Substitutions in a minibinder against an alphaproteobacterial aldolase

The target, an aldolase from Alphaproteobacteria (possibly one domain of it): MSALDDREKALEDKFKHDQELEFRVHARRNRLLGLWAAQELRLPPAEHEAYAKSLVMAEIELHGSDAVVKKLLADFTDRGIEMSDHRVRRHLSECQELARRQVMAEVKG

The starting binder, 80 residues long: GPSPAEIRRLRRRAERAVDKSLNKTAARAQDPSLGEEERAQNDYDYERAFYIYYILHKAFERGEDDPERQRYLEELERMV

Folding the sequences together gives this model.
């Protein structure tokens, strides 16, 4: 087993680990954002996890965070609740930072 | 490369794996008897199921012309 082969495998493993870790942060972020939005939408507490799941699904199906923001704004509009694009994007950023801290704390060896 | 039949089997296998994991993790999220380590593992399993769903969606949402499709199929095979 050559040193070059070992280095190549280590780089590939690190790259895949970083992608998986990055996705975990995005999934956690959208769950946190969805739980916040469920509260602001005044959904029954029993529905909050299902709403958060729908938001994670929406990012996957609709190609990224702009689609998620549009879904949230539409949901607020449908319930007659005023909510700005700016406020949603600000909370998205806060959820991103929190998700990163939570996921990194869980990976801490 | 994999045959069309092999690709269909991989898709179905991945769909079943995601459904099973999401059902299991949802049930465990509501289980009051889980300790902190079990809840952390469940959160990881939940997030991993969404990662597989993401890869599955990317592999099959845009059809066969996506230049990244082979990469997504390989990742999907590794994970399921």
């Amino acid at each position: 087993m050559s040193a070059l082969d070992d280095r190549e495998k280590a780089l590939e493993d690190k790259f895949k680990h970083d992608q998986e870790l990055e996705f975990r942060v995005h999934a956690r972020r959208n769950r946190l954002l969805g739980l916040w939005a469920a509260q602001e939408l005044r959904l029954p507490p029993a529905e909050h996890e299902a709403y958060a799941k729908s938001l994670v699904m929406a990012e996957i199906e609709l190609h990224g965070s702009d689609a998620v923001v549009k879904k949230l704004l539409a949901d607020f509009t449908d319930r007659g609740i005023e909510m700005s694009d700016h406020r949603v994007r600000r909370h998205l950023s806060e959820c991103q930072e929190l998700a990163r801290r939570q996921v990194m704390a869980e990976v801490k060896g | 490369g994999p045959s069309p039949a092999e690709i269909r089997r991989l898709r179905r296998r991945a769909e079943r794996a995601v459904d099973k994991s999401l059902n299991k993790t949802a049930a465990r999220a509501q289980d009051p008897s889980l300790g902190e380590e079990e809840r952390a593992q469940n959160d990881y399993d939940y997030e991993r199921a969404f990662y597989i769903y993401y890869i599955l969606h990317k592999a099959f949402e845009r059809g066969e012309d996506d230049p990244e499709r082979q990469r997504y199929l390989e990742e999907l095979e590794r994970m399921v």

The site is largely helical. Target Phe23, Ala27, Val56, Met57 and Ile60 form a nonpolar patch, bordered by positive Arg24, Arg28, Arg31 and Lys53 and negative Glu20, Glu49, Glu61 and Glu106. The starting binder lays its second helix across this surface.

Every structure and binding effect described here is computed, not measured. Each step makes substitutions in the running best, initially the starting binder, and is compared with it.

Step 1. What do R48D and Y53R do in helix 2, where binder Arg48 grazes target Glu20, and Tyr53 rests on target Met57 and Ile60 and hydrogen-bonds to Glu61? Prediction: Predicted affinity decreases, and the starting binder stays. The variant has no reliable placement. Losing the aromatic cover over nonpolar residues may contribute, but so may the charge reversal at position 48.

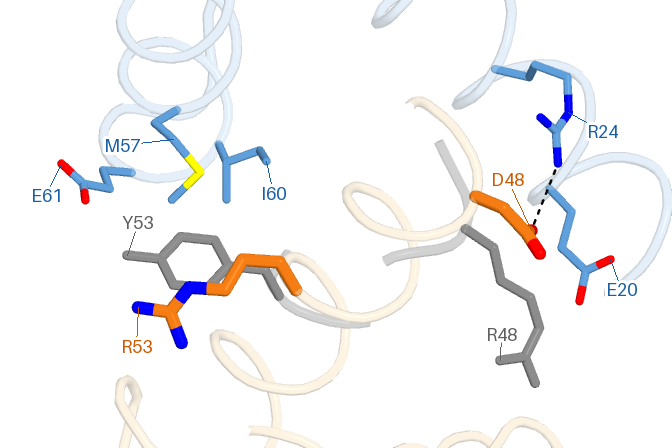
Binder Y53R and R48D near target Glu20, Met57, Ile60 and Glu61, with old side chains gray, new ones orange and target residues blue. Dashes in these pictures mark polar contacts in a single prediction; some don't hold up in repeat predictions, and the text doesn't count them.

Step 2. Binder Phe50, in helix 2, lies against target Lys53, Val56, Met57 and Ile60; what follows from F50E? Prediction: Predicted binding is much weaker, and the substitution is dropped. The binder's position becomes uncertain. A carboxylate is costly to remove from water and probably suits this greasy patch poorly.

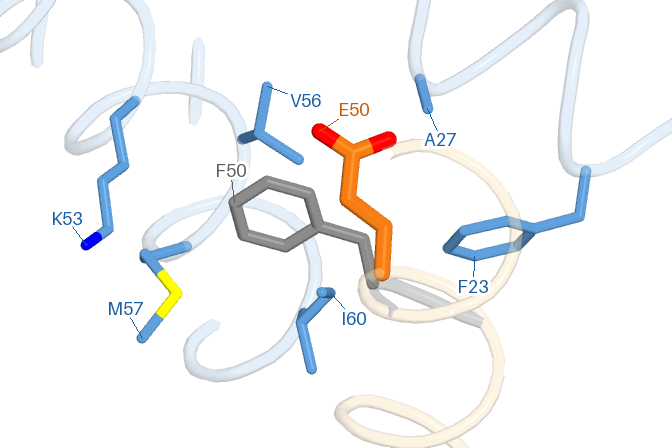
F50E, overlaid on the earlier pose, among target Phe23, Lys53, Val56, Met57 and Ile60.

Step 3. In helix 2, binder Glu47 forms salt bridges with target Arg24 and Arg28 and touches Ala27, while binder Tyr54 meets target Phe23 and Ile60. How do E47D and Y54S fare? Prediction: Predicted affinity increases greatly, giving a new running best. Asp47 keeps the salt bridges, though it lies near negative target Glu106, and Ser54 still touches Phe23. Binder Leu22 now reaches target Lys53 and Met57, and binder Gln30 reaches target Glu49. Smaller side chains may let helix 1 settle onto the target, but neither substitution can be credited alone.

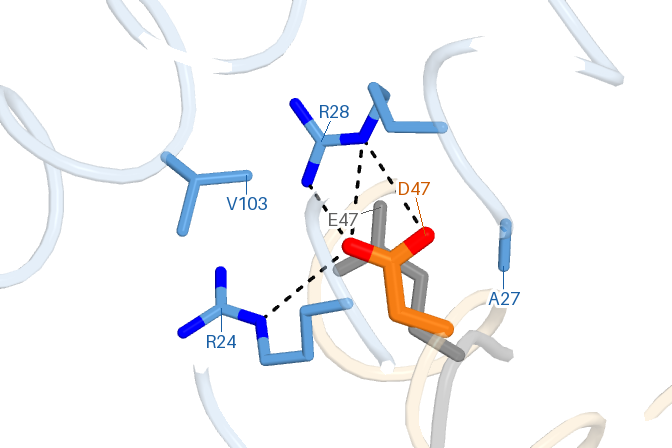
E47D beside target Arg24, Ala27 and Arg28.

Step 4. What happens with Y46M, given that binder Tyr46, in helix 2, leans on target Arg31 and Glu49 and hydrogen-bonds to the latter? Prediction: The predicted effect is positive, and Met46 joins the running best. It keeps only the Arg31 contact, while binder Gln30 gains a hydrogen bond to the backbone of target Pro45. A slimmer, flexible side chain may leave helix 1 more room.

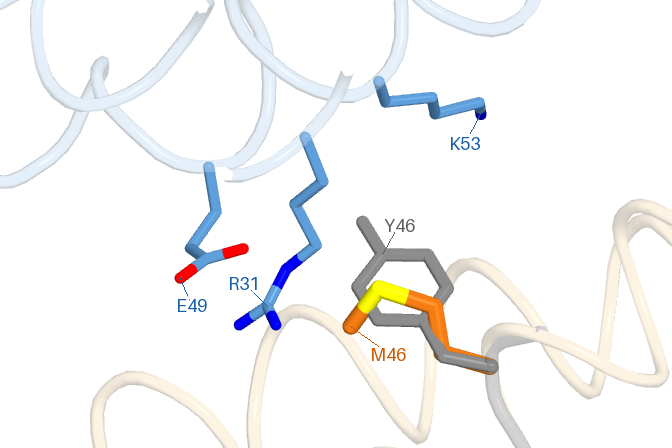
Y46M with target Arg31, Glu49 and Lys53.

Step 5. Binder Ala26, in helix 1, just brushes target Glu49, and binder Tyr53 covers target Met57, Ile60 and Glu61. What comes of A26H with Y53I? Prediction: Predicted affinity decreases sharply, so neither is kept. No dependable complex emerges. Isoleucine cannot supply tyrosine's hydrogen bond to Glu61, a plausible cost, though the histidine may also matter.

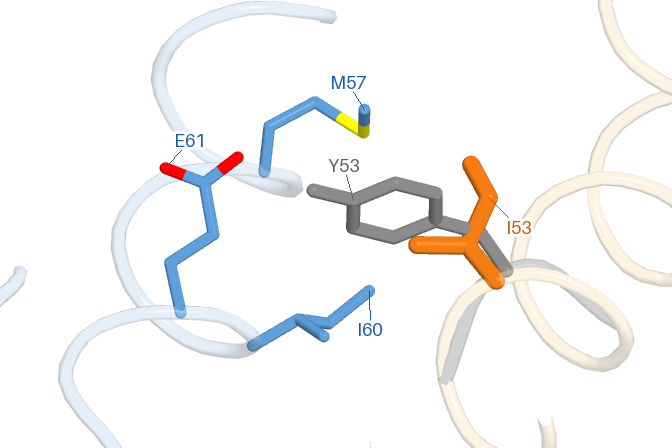
Y53I, overlaid on the earlier pose, near target Met57, Ile60 and Glu61.

Step 6. How does A29R affect the design, where binder Ala29 in helix 1 sits against target Glu49? Prediction: The predicted effect is strongly negative, and Ala29 stays. Arg29 forms a salt bridge with Glu49 but also approaches positive target Arg31. Binder Gln30 loses its contacts with target Pro45 and Glu49, and binder Tyr53 its packing against target Glu61. Bulk and repulsion probably outweigh the new charge pair.

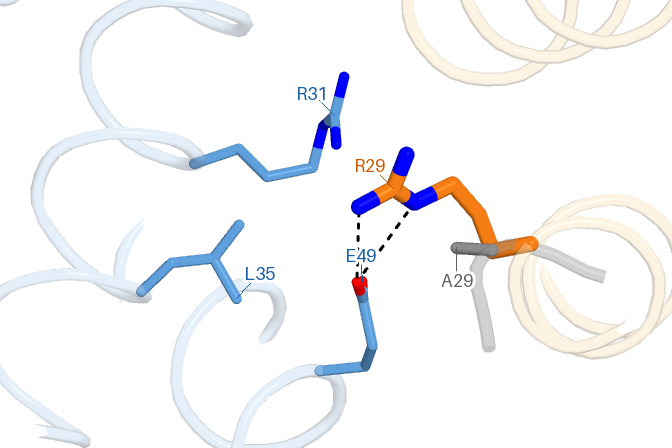
A29R among target Arg31, Leu35 and Glu49.

Step 7. Binder Glu75, in helix 3, lies near the like charge of target Glu20; what does E75Y do? Prediction: Predicted binding is weaker, so Glu75 remains. Tyr75 makes no lasting contact with the target. Removing an apparent repulsion might be expected to help, and the contacts do not explain the loss.

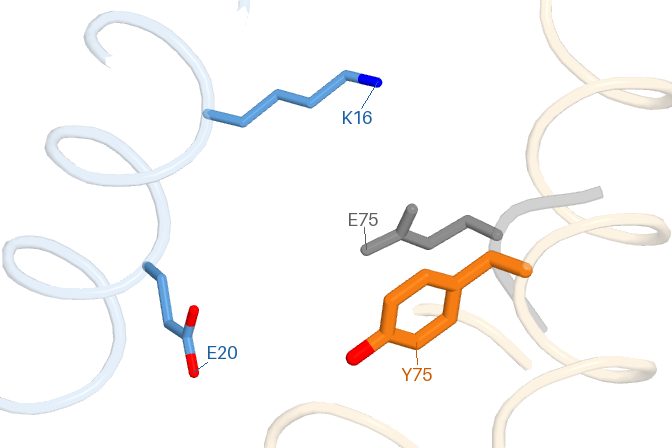
E75Y with target Lys16 and Glu20.

Step 8. What about Y53M alone, replacing the binder tyrosine that spans target Met57, Ile60 and Glu61 and hydrogen-bonds to the last? Prediction: Predicted affinity decreases greatly, and Tyr53 is retained. The variant cannot be placed with confidence. This isolates position 53 and suggests that nonpolar character is not enough: the ring, its hydroxyl or both seem necessary.

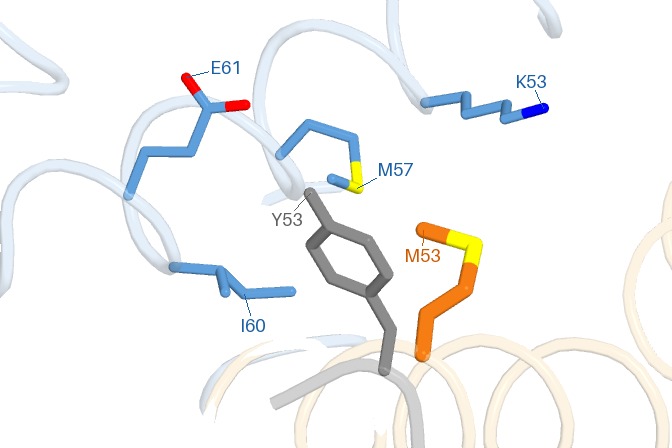
Y53M beside target Met57, Ile60 and Glu61.

Step 9. Binder Asp47 pairs with target Arg24 and Arg28, and binder Phe50 now nestles among target Phe23, Ala27, Lys53, Val56 and Met57. What results from D47E with F50A? Prediction: Predicted binding is far weaker, and the pair is set aside. Glu47 preserves the salt bridges, but Ala50 reaches only Phe23, and binder Gln30 loses its hydrogen bond to target Pro45. The missing ring is the likelier cause, although this step does not separate the two.

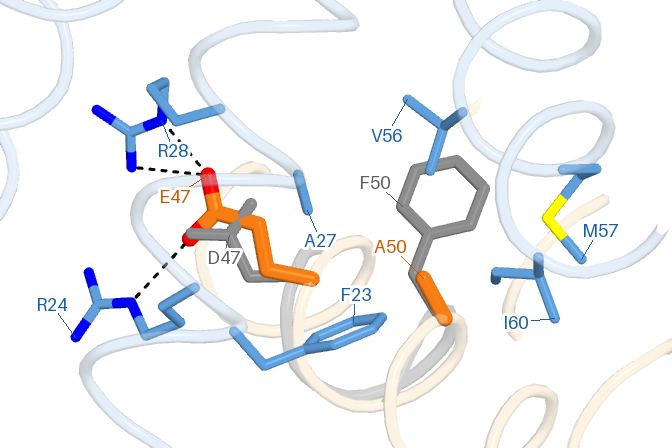
D47E and F50A with target Phe23, Arg24, Arg28, Val56 and Met57.

Step 10. How does the design respond to D47A, at the binder aspartate that bridges target Arg24 and Arg28? Prediction: The predicted effect is negative and large, so Asp47 stays. No trustworthy arrangement is found. Alanine cannot form salt bridges, which suggests that these arginines need an acidic partner.

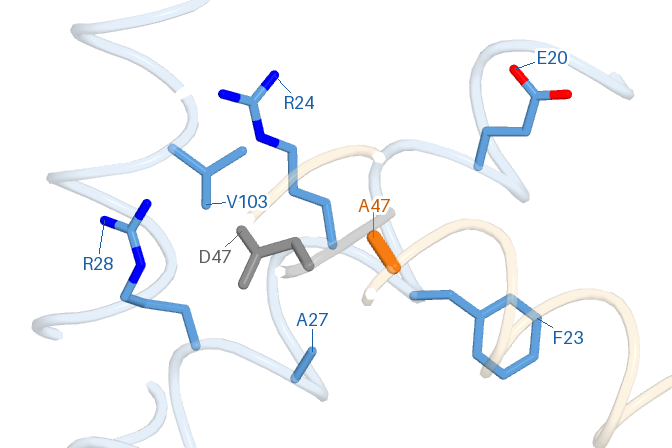
D47A near target Arg24, Ala27 and Arg28.

Step 11. Binder His57, in helix 2, touches target Glu61; what is the effect of H57R? Prediction: Predicted affinity is about the same, and the running best keeps His57. Arg57 also touches Glu61 but forms no salt bridge, which may be why the positive charge adds nothing evident.

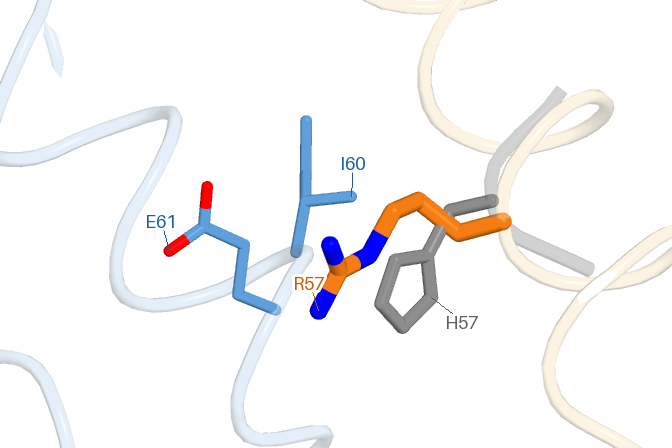
H57R beside target Ile60 and Glu61.

Step 12. What do A29L and E75Y do together, with binder Ala29 against target Glu49 and binder Glu75 near target Glu20? Prediction: Predicted binding is much weaker, and both are discarded. The way the chains meet is left unresolved. E75Y alone costs less in step 7, so Leu29 probably adds harm, perhaps by crowding a close approach.

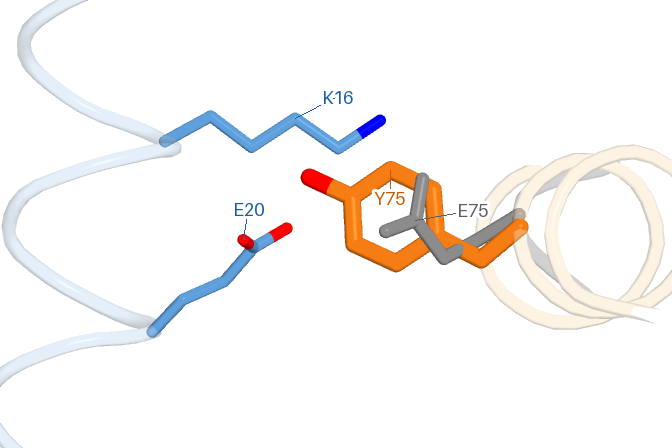
E75Y, overlaid on the earlier pose, with target Lys16 and Glu20.

Step 13. Binder Met46 rests on target Arg31, and binder Phe50 fills the nonpolar patch. How does M46Y with F50A turn out? Prediction: Predicted affinity decreases steeply, leaving the running best as it is. Tyr46 touches target Arg31 and Val56, and binder His57 gains target Ile60, but Ala50 meets only target Phe23. The added contacts apparently cannot replace those of the phenyl ring.

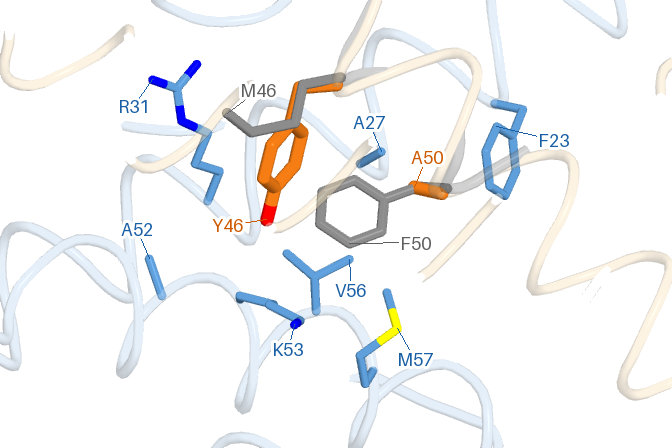
F50A and M46Y among target Phe23, Arg31, Lys53, Val56 and Met57.

Step 14. What follows from L22I and Y53L, where binder Leu22 in helix 1 contacts target Lys53, and binder Tyr53 lies over target Met57, Ile60 and Glu61? Prediction: The predicted effect is strongly negative, and neither carries forward. The binder has no well-defined position. This fits the other losses on replacing Tyr53, though Ile22 may share the blame.

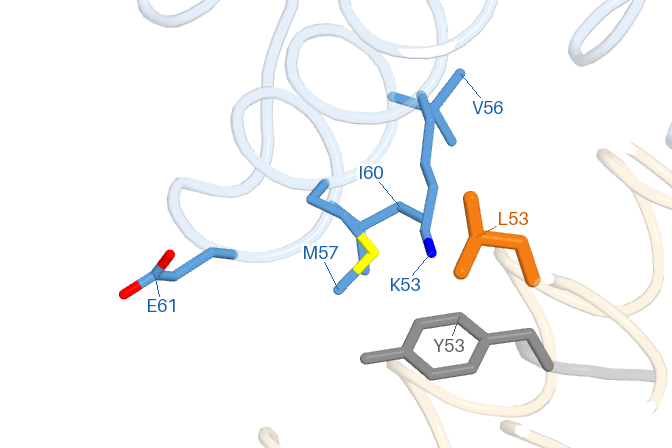
Y53L with target Lys53, Met57, Ile60 and Glu61.

Step 15. Binder Tyr51, in helix 2, lies against target Phe23; what does Y51I change? Prediction: Predicted binding is essentially unchanged, and Tyr51 stays. Ile51 keeps the Phe23 contact, and binder Ala40 gains one with target Glu106. Nonpolar contact without a ring seems sufficient here.

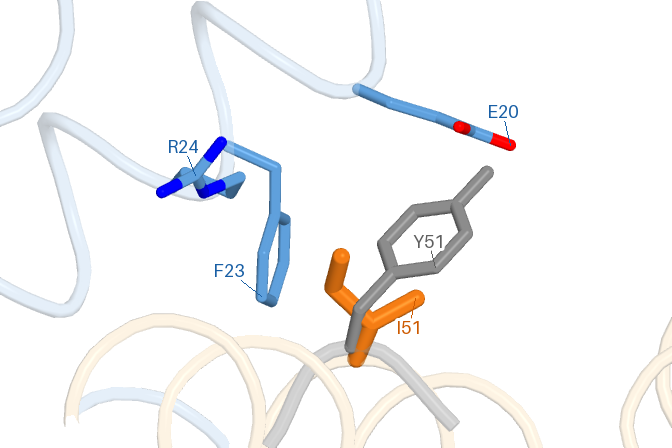
Y51I near target Glu20, Phe23 and Arg24.

Step 16. How do F50A and V80A fare, given that binder Phe50 occupies the nonpolar patch and Val80, at the binder's end, has no persistent target contact? Prediction: Predicted affinity decreases greatly, and both are dropped. Ala50 again touches only target Phe23, and binder Gln30 loses its bond to target Pro45. Ala80 stays clear of the interface, so the evidence points mainly to F50A.

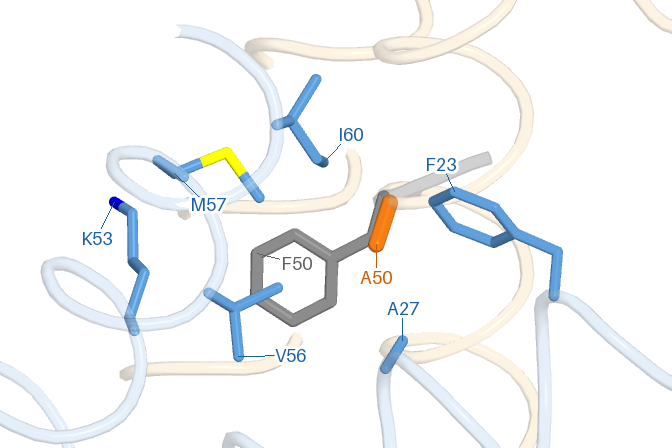
F50A among target Phe23, Ala27, Lys53, Val56 and Met57.

Step 17. In helix 2, binder Ala40 skims target Glu106 and binder Tyr44 leans on target Arg24. What happens with A40E and Y44W? Prediction: Predicted binding is far weaker, so neither is adopted. Glu40 presses against Glu106, Trp44 touches both Arg24 and Glu106, and binder Asp43 loses its packing against target Arg28. Repulsion between the glutamates, tryptophan's bulk or both could be responsible.

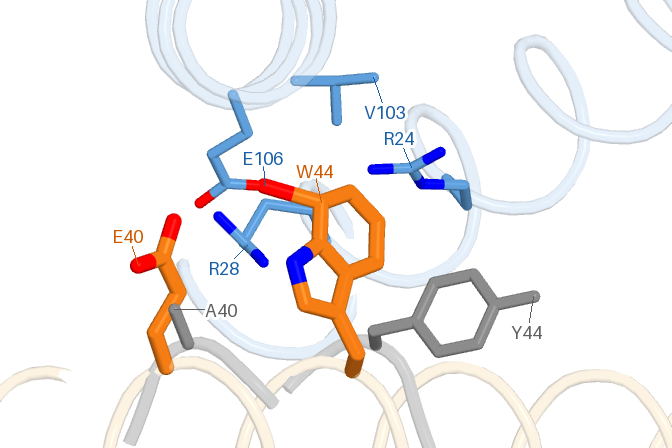
Y44W and A40E with target Arg24, Arg28 and Glu106.

Step 18. What comes of Y44Q with R78W, where binder Tyr44 contacts target Arg24 and binder Arg78, in helix 3, sits near positive target Lys16? Prediction: The predicted effect is roughly neutral, and the running best stands. Gln44 touches target Glu106 instead, and Trp78 finds no stable partner. Both positions may be tolerant, or their effects may cancel.

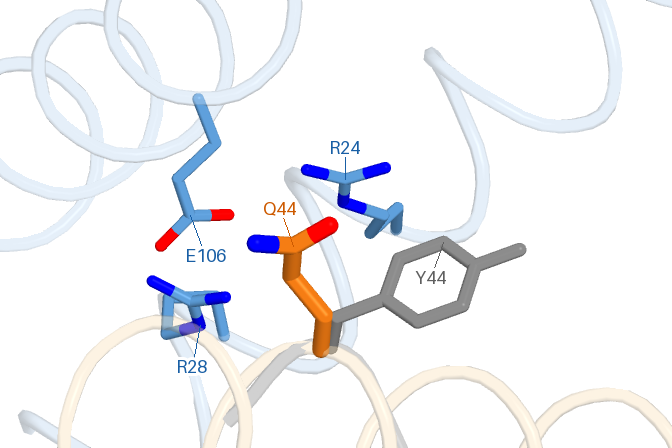
Y44Q beside target Arg24, Arg28 and Glu106.

Step 19. Binder Ala26 lightly touches target Glu49, and binder Asp47 pairs with target Arg24 and Arg28 close to Glu106. What do A26I and D47E do? Prediction: Predicted binding is stronger, and both enter the running best. Ile26 packs against target Lys53 in place of binder Leu22, while Glu47 keeps the salt bridges and is no longer close to Glu106. Binder Gln30 loses its bond to target Pro45, and binder Phe50 its contact with target Ala27. New packing or reduced repulsion may explain the gain, but the two are not separated.

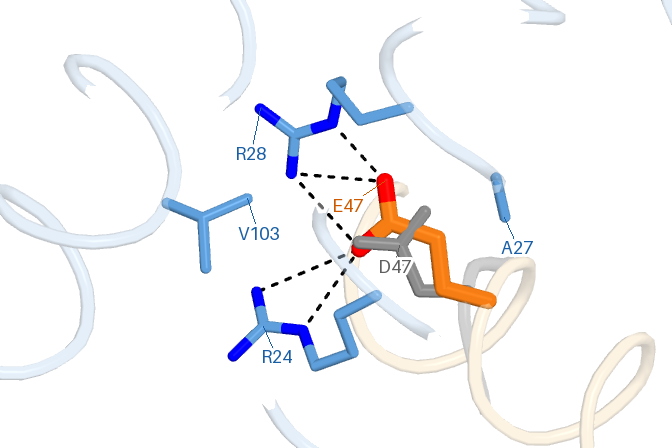
D47E with target Arg24, Ala27 and Arg28.

The best design overall comes from step 19. It differs from the start by A26I, Y46M and Y54S, and its predicted binding is far stronger, with a confidently modelled interface.

Its sequence: GPSPAEIRRLRRRAERAVDKSLNKTIARAQDPSLGEEERAQNDYDMERAFYIYSILHKAFERGEDDPERQRYLEELERMV

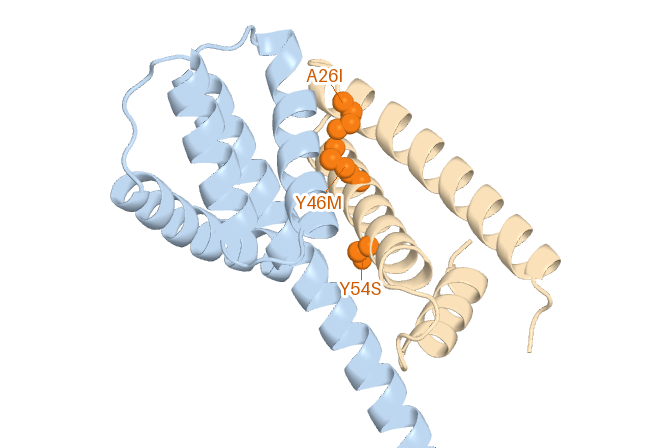
The whole final complex, with the target pale blue, the binder pale orange and side chains that differ from the start as orange spheres.

What does this target want from a binder? The predictions favor a helix anchored by binder positions 47, 50 and 53. Position 47 calls for an acid facing target Arg24 and Arg28, and both aspartate and glutamate appear in improved designs. Position 50 favors phenylalanine on the patch around target Phe23, Val56 and Met57. Position 53 favors tyrosine, which covers target Met57 and Ile60 and hydrogen-bonds to Glu61.

Around these anchors, the predictions favor methionine at binder position 46 and alanine at 29, with helix 1 lying against the target. Serine at 54 and isoleucine at 26 also belong to the best design, though each is tested only alongside a change at 47. Isoleucine at 51 and arginine at 57 are tolerated.

The predictions argue against removing the acid at 47 or either anchoring ring, enlarging Ala29, and combining an acid at 40 with tryptophan at 44. They also caution against judging a charge pair in isolation: adding a salt bridge through A29R and removing a like charge through E75Y both lower predicted affinity.